User: A phenylalanine on one of the target's helices sits amid a cluster of side chains from my 63-residue minibinder. The target is the transcriptional repressor PaaX-like central Cas2-like domain-containing protein from the Parcubacteria group.

Target sequence: MSIVTEILEELWEIKLSYKGVPTRALFISVPWEDAKSYKSTLYRMHKKGFVHKETNGWKITKSGKEYLSKQKKLFIQFDSPFTKSSPKNLLLMFDVPEERNSERQWLRFHLKRFNYYMIQKSVWVGPSPLPSKFKSYLKELKLDRCIKIFKLAKPYKVN

Starting binder: MDYYEMMSYLLNSLQKPEDEEALDEALKEAFRIIKESGVSEDEKEEAYDISLLQYLATMEELQ

Predicted complex (target, then binder):
């Protein structure tokens, strides 16, 4: 199998790379299906320019570090200041571009956490005010540009 | 476990190890957790990508 051959070649290169203690030596002990996941992941990261093959193994690139840093910002979580009885008087609509899916999912996670109700995929209603730290973080992520917020004259009633 | 809970856990586990052997074991465990998770295939792919990059970043710091 060509994938087995490629994995063995990668493991050989690891063996030569880190001063006699290859960081990828663990790939020999992985179940076959897991080895396939490691191989395909390396291929994707190389194709995106996030990793670079050196004589002594794979290294993360500057672009890879920048991507990682941005992604790590999306795993910061904010606690909800609301209760289930908080009136749903804020309509929130968003239009996040397809290429920013991770940011869209982060936003959706927090809307659920803040007891927002989904009317449609990109139209939500929930309590106000949004925490100021959360709003500041939206601006840091440049998600504020993708969001429109309207106060409702009367609280929305969930069916 | 939802996607964001999983990634928060994985990133933390891939930053804590203080030696290469512990970090290698953390990556093995991360890939197992992702494989066995109930998240979407697109989410698994992103989880593998981010986990590998964090592993390489932490490995660089150890050296």
């Amino acid at each position: 199998m060509s994938i087995v051959t490629e994995i063995l070649e990668e493991l050989w290169e690891i063996k030569l790379s880190y001063k006699g203690v290859p960081t990828r030596a663990l790939f020999i002990s992985v179940p076959w299906e897991d080895a396939k996941s490691y191989k395909s992941t390396l291929y994707r990261m190389h194709k995106k320019g996030f990793v670079h093959k050196e004589t002594n193994g794979w290294k993360i690139t500057k672009s890879g570090k920048e991507y990682l840093s941005k992604q790590k910002k999306l795993f910061i979580q904010f606690d909800s200041p609301f209760t289930k009885s908080s009136p749903k008087n804020l309509l929130l609509m968003f239009d996040v571009p397809e290429e920013r899916n991770s940011e869209r999912q982060w936003l959706r996670f927090h809307l659920k956490r803040f007891n927002y109700y989904m009317i449609q995929k990109s139209v939500w209603v929930g309590p106000s005010p949004l925490p100021s730290k959360f709003k500041s973080y939206l601006k840091e992520l440049k998600l504020d540009r993708c969001i429109k917020i309207f106060k409702l004259a009367k609280p929305y009633k969930v069916n | 476990m939802d996607y964001y809970e999983m990634m928060s856990y994985l990133l933390n586990s891939l930053q804590k190890p203080e030696d290469e052997e512990a970090l290698d074991e953390a990556l093995k465990e991360a890939f197992r957790i992702i494989k066995e998770s109930g998240v979407s295939e697109d989410e698994k792919e992103e989880a593998y990508d981010i986990s590998l990059l964090q592993y390489l970043a932490t490995m660089e710091e150890l050296q």

How do they fit together?

Advisor: All structures and outcomes here come from computation, not from experiment. That phenylalanine is the target's Phe75, met by Tyr3, Tyr4, Met7 and Leu11 of the binder's first helix and Ile50 of its third. The third helix also runs along target residues including Arg44, Met45 and Leu68, while the second covers the target's Tyr38. This binder is our initial working design.

User: My colleague thinks L53Y weakens binding. Is that the prediction?

Advisor: Yes, predicted binding is far poorer. Leu53, on the binder's third helix, nestles among the target's Met45, Phe50, Ile60, Tyr67 and Leu68. With tyrosine, no reliable binding arrangement emerges, perhaps because this hydrophobic pocket cannot take a larger ring with a polar tip.

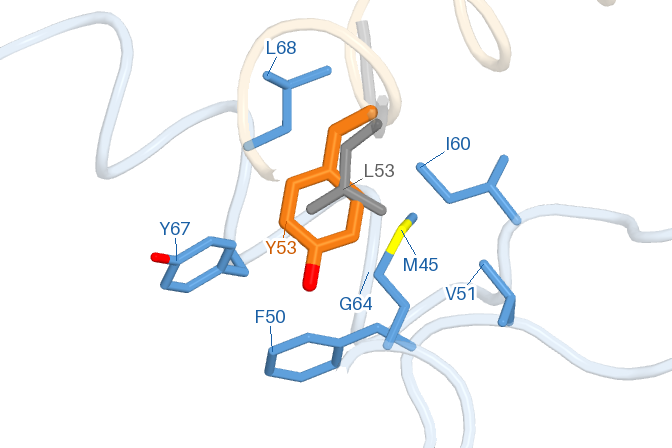
L53Y, with the old side chain gray, the new one orange, and target residues including Met45, Phe50 and Tyr67 blue. In every panel, a dashed line is a polar contact in that particular model; the text follows the consensus of the predictions, so the two can differ.

User: Does Q54L with Y55T make the binder less effective?

Advisor: No, it is predicted to be about as effective. On the third helix, Leu54 keeps Gln54's contact with the target's Leu68 but cannot form its hydrogen bond to Lys72. Binder position 55 has no lasting contact either way, and Ile50 leaves the target's Phe75. The pair is not adopted.

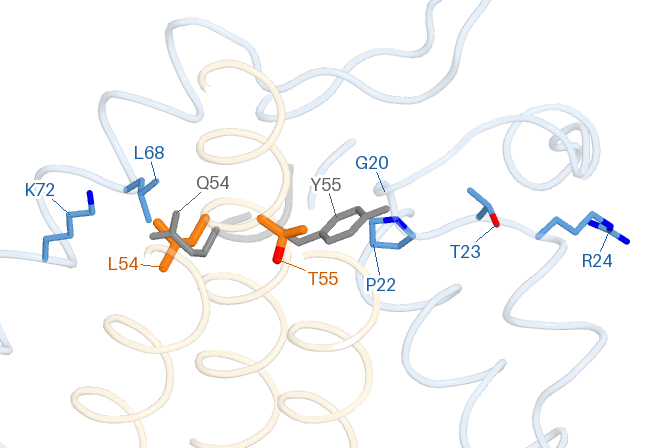
Q54L and Y55T, with target residues Pro22, Leu68 and Lys72.

User: True or false: the variant with E45D and E46Y binds less tightly than the working design.

Advisor: False; modelled binding is roughly equal, so neither is kept. On the third helix, the shorter Asp45 preserves the salt bridge to the target's Arg44. Tyr46 exchanges a hydrogen bond to the target's Ser102 for one to Gln71 and leans on Phe75, while the binder's Ile50 trades Phe75 for Tyr67. These exchanges may cancel out.

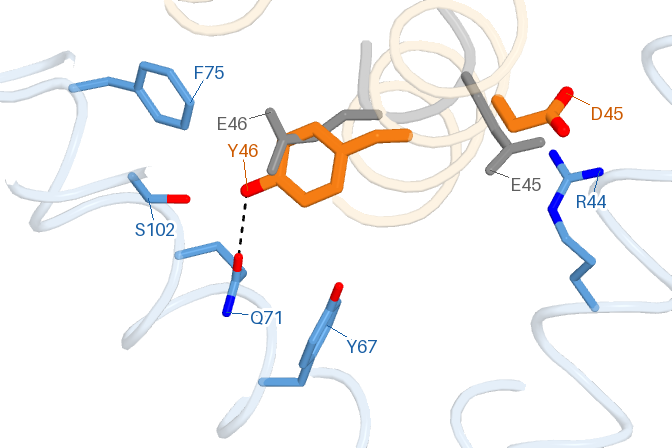
E45D and E46Y, with target residues Arg44, Gln71, Phe75 and Ser102.

User: My colleague expects poorer binding from Y4F with Q54M. Do you agree?

Advisor: No, predicted binding is comparable, and the working design stands. On the first helix, Phe4 still lies against the target's Phe75, Gln105, Trp106 and Phe109, without tyrosine's hydrogen bonds to the backbone of Ser102 and Trp106. Met54 touches the target's Leu68 and Lys72 but gives up the hydrogen bond to that lysine.

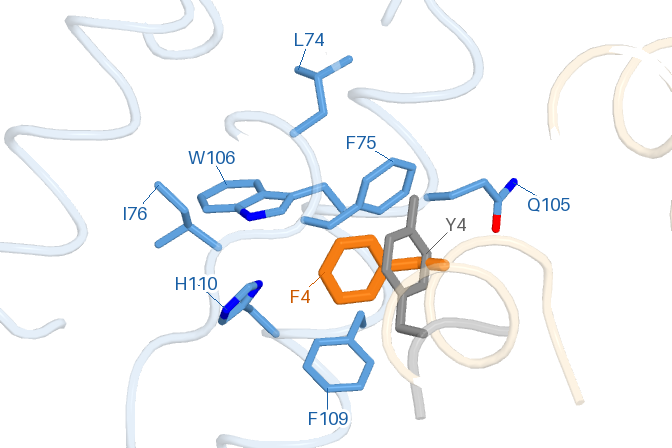
Y4F, with target residues Phe75, Gln105, Trp106 and Phe109.

User: Does Y4R render the binder less effective?

Advisor: No, about equally effective in the prediction, and it is not adopted. Arg4 stays against the target's Trp106 and Phe109, lets go of Phe75 and Gln105, and moves its hydrogen bonding to the backbone of Leu74. Arginine's flat, charged end often suits aromatic neighbours, which may explain the tolerance.

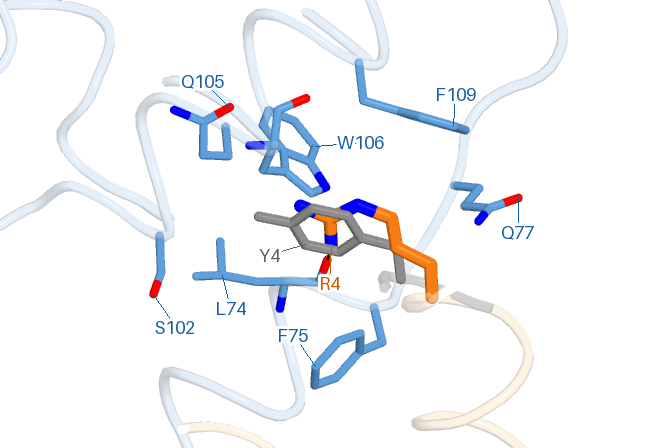
Y4R, with target residues Leu74, Trp106 and Phe109.

User: True or false: K28I loosens binding.

Advisor: False; computed binding is much the same, so Lys28 stays. On the second helix, isoleucine replaces a hydrogen bond to the target's Ser29 with a nonpolar contact to Val4. The binder's Asp24 also reaches the target's Ser2 and Val4, and its Leu56 meets the target's Trp58, without net benefit.

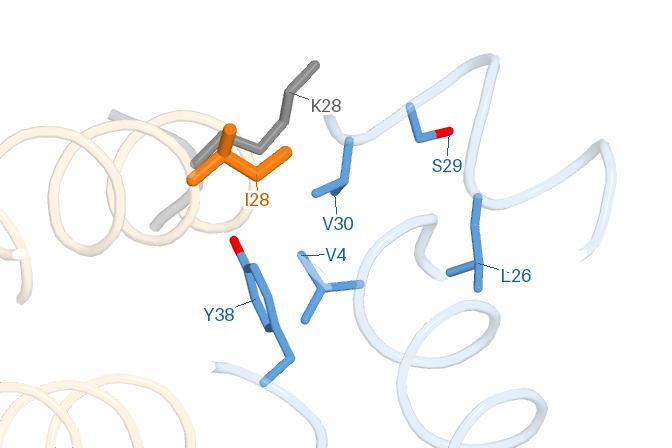
K28I, with target residues Val4, Ser29 and Val30.

User: Is it true, as my colleague thinks, that Y4F alone binds more poorly?

Advisor: No, it is predicted to bind more strongly, and it joins the working design. The ring keeps its place against the target's Phe75, Gln105, Trp106 and Phe109. Tyrosine's hydrogen bonds go, but Phe4's backbone bonds to the target's Gln77, and the binder's Glu5 meets the target's Phe109. A plain ring may settle better in this aromatic patch, a benefit that Q54M apparently offsets in the earlier pair.

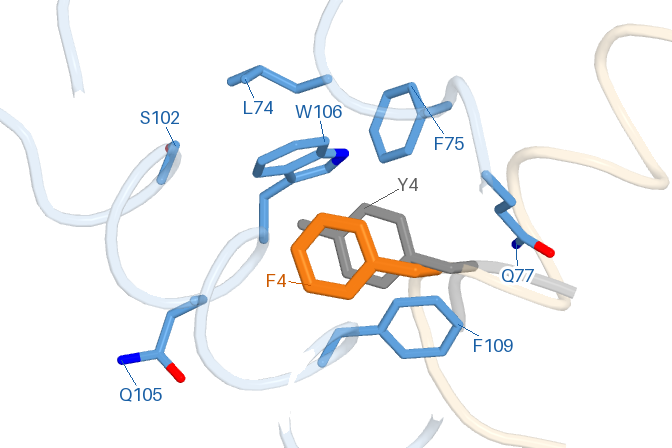
Y4F, with target residues Phe75, Gln77, Trp106 and Phe109.

User: Does K28V make this new working design less effective?

Advisor: No, predicted binding is similar, and it is set aside. Lys28 rests on the target's Ser29 and Val30, whereas the short valine only grazes Tyr38. New hydrogen bonds from the binder's Asp24 to the target's Ser2 and the backbone of Ile3 and Val4 may compensate.

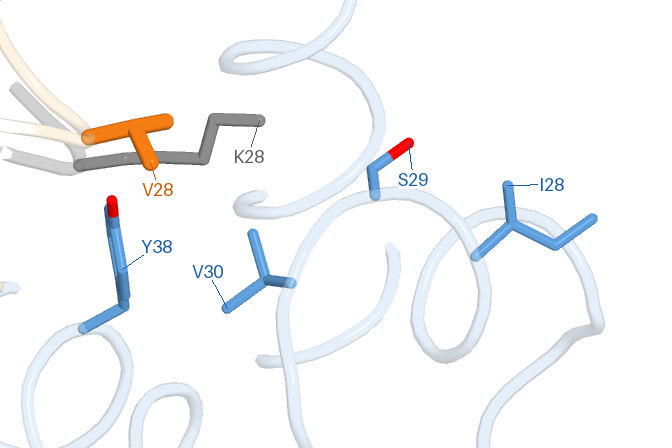
K28V, with target residues Ser29, Val30 and Tyr38.

User: True or false: the L53R variant binds less tightly.

Advisor: True, far less tightly in the prediction. Arg53 touches the same pocket residues as leucine and even hydrogen-bonds to the target's Gln71, but burying a charge among hydrophobic groups probably costs much more. The binder's Phe31 and Gln63 also lose contact with the target's Thr41 and Lys59, respectively.

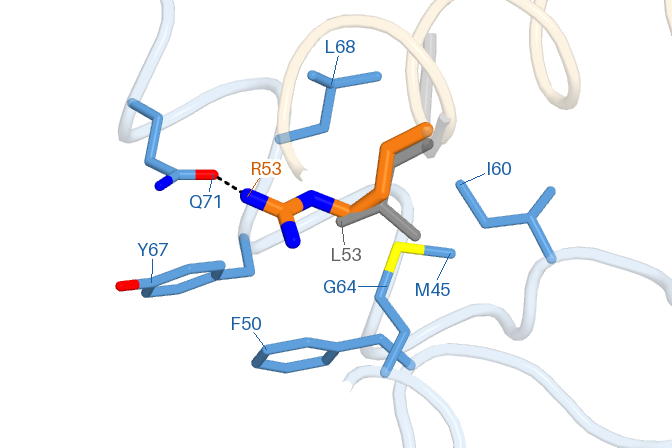
L53R, with target residues Met45, Phe50, Ile60 and Gln71.

User: My colleague suspects that Q15D with L53F binds more poorly. Is that so?

Advisor: Yes, predicted binding is much weaker, and the binder cannot be placed with confidence. In the working design, Gln15 on the first helix hydrogen-bonds to the target's Lys72, and Leu53 fills its pocket. Crowding by the ring would fit the L53Y result, though the two substitutions are not separated here.

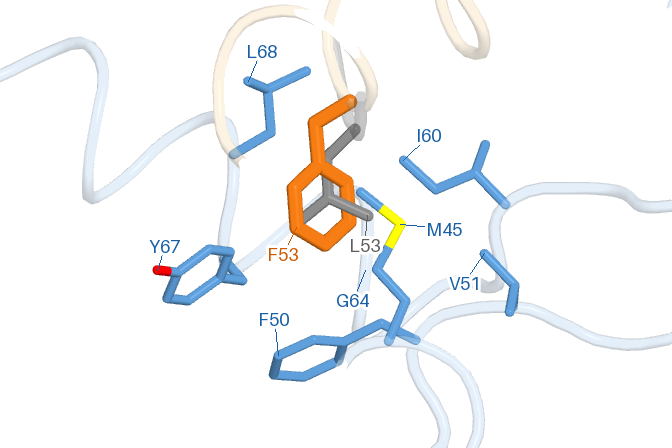
L53F, with target residues Met45, Phe50, Tyr67 and Leu68.

User: Do S8A and L10I together render the binder less effective?

Advisor: No, it is predicted to be more effective, and both join Y4F in the working design. On the first helix, Ser8 lies against the target's Gln77, while Ala8 only brushes Gln77 and Phe75. Neither leucine nor isoleucine at binder position 10 steadily touches the target. The contacts do not explain the gain. Alanine generally favors helices, but neither substitution can be credited alone.

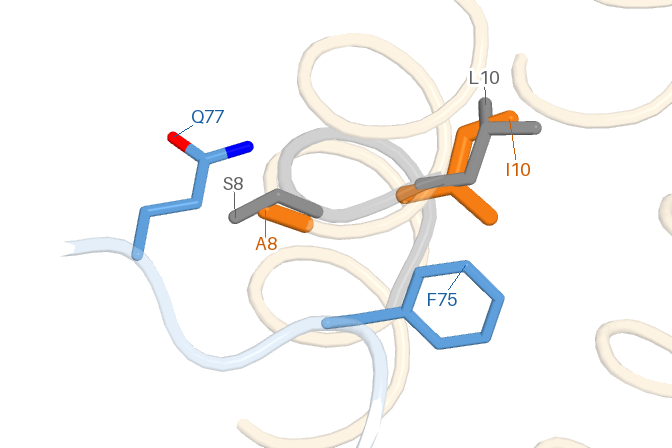
S8A and L10I, with target residues Phe75 and Gln77.

User: True or false: M59L with Q63Y weakens binding.

Advisor: False; computed binding is roughly equal, and neither is kept. The binder's Met59, late in the third helix, skims the target's Pro22, and its terminal Gln63 hydrogen-bonds to the target's Lys59. Neither replacement holds a contact, suggesting that those interactions contribute little.

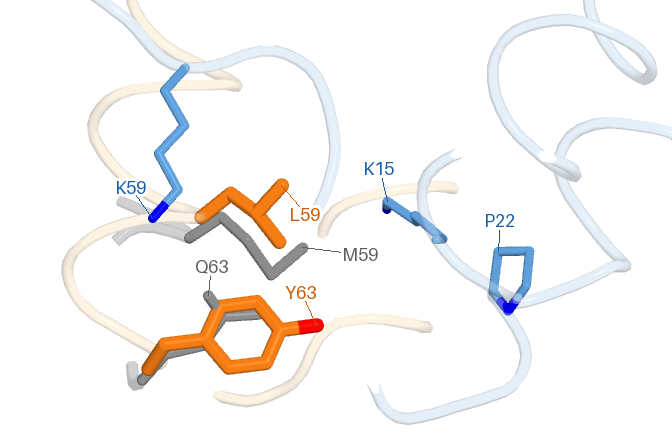
M59L and Q63Y, with target residues Lys15, Pro22 and Lys59.

User: My colleague thinks K28V hurts binding now that Ala8 and Ile10 are present. Does it?

Advisor: No, predicted binding is again comparable, and lysine stays. Valine gives up the target's Ser29 and Val30 for faint contact with Val4 and Tyr38, while the binder's Asp24 again gains hydrogen bonds near the target's N-terminus.

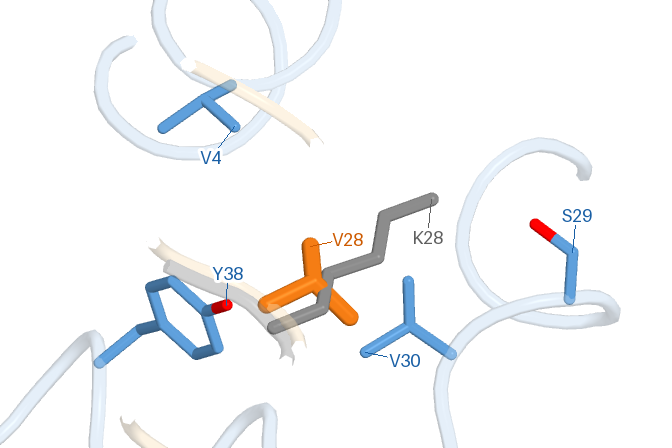
K28V, with target residues Val4, Ser29, Val30 and Tyr38.

User: Does I50S make the binder less effective?

Advisor: Yes, less effective by prediction. Ile50, on the third helix, presses against the target's Gln71 and Phe75; the small, polar serine scarcely reaches Leu68 and Gln71. The binder's Leu11 also loses the target's Lys72. Nonpolar bulk at position 50 probably helps keep this region snug.

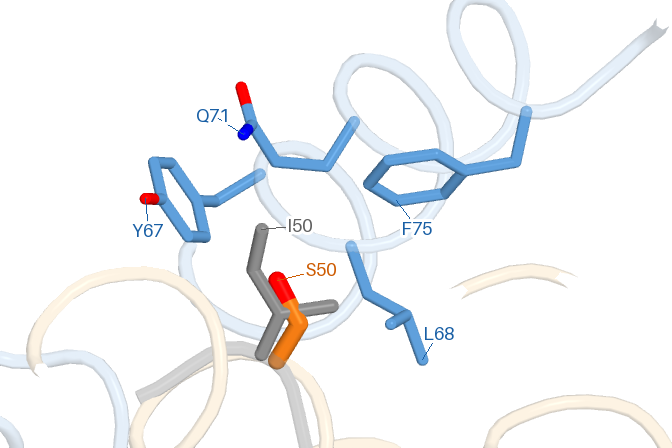
I50S, with target residues Leu68, Gln71 and Phe75.

User: True or false: the variant with Q15E and E46D binds less tightly.

Advisor: False; modelled binding is about level, so the working design stands. Glu15 turns a hydrogen bond with the target's Lys72 into a salt bridge, and Asp46 loses Glu46's marginal contact with the target's Gln71 and Ser102. Surface salt bridges compete with water, which may limit the reward.

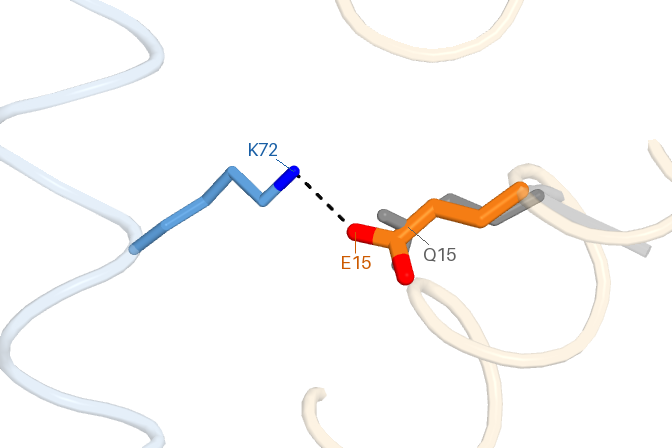
Q15E, with the target's Lys72.

User: Is my colleague right to expect poorer binding from L11Y with L53K?

Advisor: Yes, far poorer in the prediction, with no dependable model of the complex. The binder's Leu11 normally rests on the target's Lys72 and Phe75, where tyrosine could crowd it, and Lys53 would bring charge into the hydrophobic pocket. The latter echoes L53R, but either substitution could contribute.

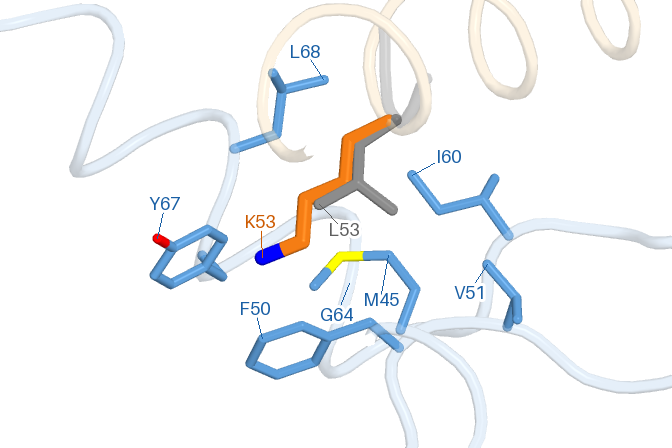
L53K laid onto the working design's pose, with target residues Met45, Phe50 and Ile60.

User: Does K28V with E36N render the binder less effective?

Advisor: No, it is expected to bind about as well, and it is not adopted. Val28 again loses the target's Ser29 and Val30, as the binder's Asp24 bonds to the target's Ser2 and Ile3. Ala8 settles against the target's Gln77. Position 36, on the second helix, makes no stable target contact before or after.

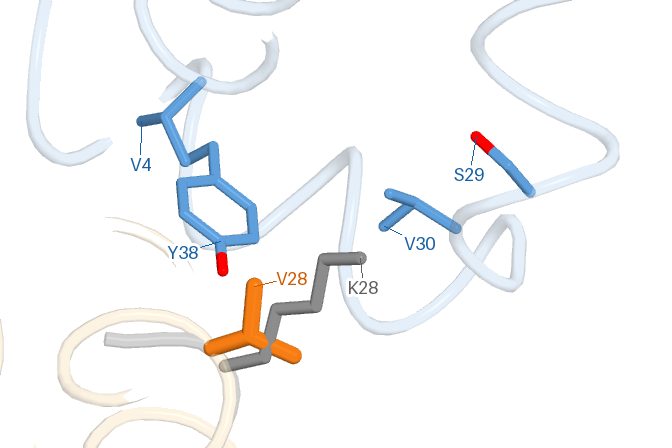
K28V, with the target's Val4, Ser29, Val30 and Tyr38.

User: True or false: Y48R loosens binding.

Advisor: False; predicted binding is roughly equal, and Tyr48 stays. That third-helix ring lies on the target's Ser37 and Thr41. Arginine loses both contacts and puts a positive charge near the target's Arg44. This looks unfavorable, so the contacts do not account for the tolerance.

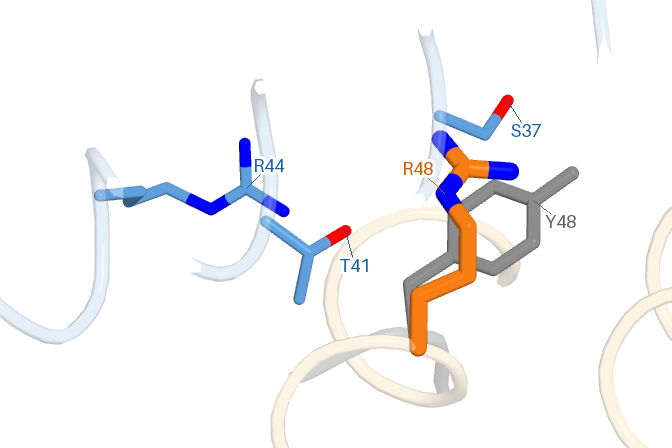
Y48R, with target residues Ser37, Thr41 and Arg44.

User: My colleague thinks F4Y with Q54A binds more poorly. Is that true?

Advisor: Yes, predicted binding is weaker. Tyr4 regains a hydrogen bond to the target's Ser102 backbone but loses Trp106, Phe109 and Gln77. Ala54 still touches the target's Leu68, yet neither it nor the binder's Gln15 bonds to Lys72. The binder's Leu56 also leaves the target's Val51, while Asp49 gains a salt bridge to the target's Lys48. Undoing Y4F plausibly contributes, but Q54A may too.

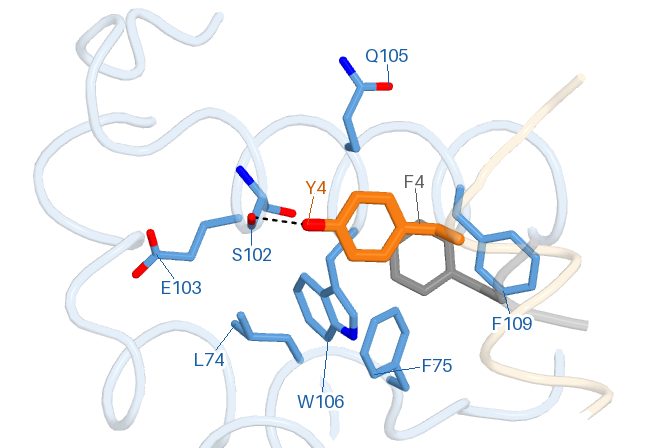
F4Y, with target residues Phe75, Ser102, Trp106 and Phe109.

User: Which design comes out best overall?

Advisor: The one carrying Y4F, S8A and L10I, which has a confidently modelled interface and is predicted to bind better than the starting binder.

Final sequence: MDYFEMMAYILNSLQKPEDEEALDEALKEAFRIIKESGVSEDEKEEAYDISLLQYLATMEELQ

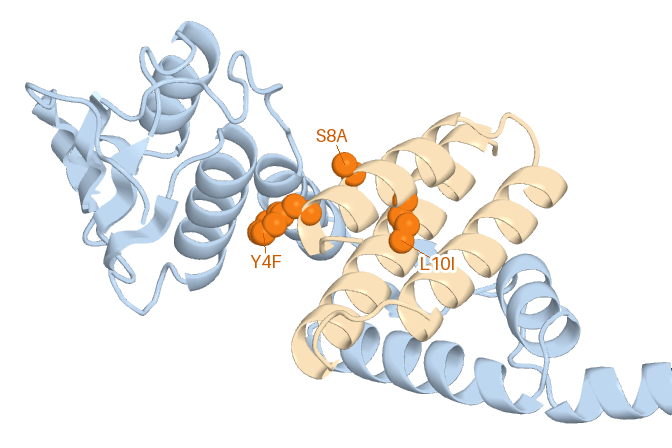
The whole final complex, with the target pale blue, the binder pale orange, and the side chains changed by Y4F, S8A and L10I as orange spheres.

User: What does this target want from a binder?

Advisor: Above all, the predictions favor leucine at binder position 53, in the target's pocket of Met45, Phe50, Ile60, Tyr67 and Leu68. Every variant with a ring or a positive charge there fares far worse. They favor phenylalanine over tyrosine at position 4, against the target's Phe75, Trp106 and Phe109, and isoleucine over serine at position 50, beside Gln71 and Phe75. The binder's Ala8 and Ile10 are favored as a pair, for reasons that remain unclear.

Around this core, the binder's Lys35, Asp49 and Glu60 pair with the target's Asp34, Arg44 and Lys65, though no variant tests their worth. Binder positions 28, 45, 46, 48, 59 and 63 accept the substitutions tried without predicted gain, so an extra polar contact is no promise of improvement. The predictions favor keeping well-fitted nonpolar side chains at 4, 50 and 53, and avoiding a small polar residue at 50 or added bulk or charge at 53.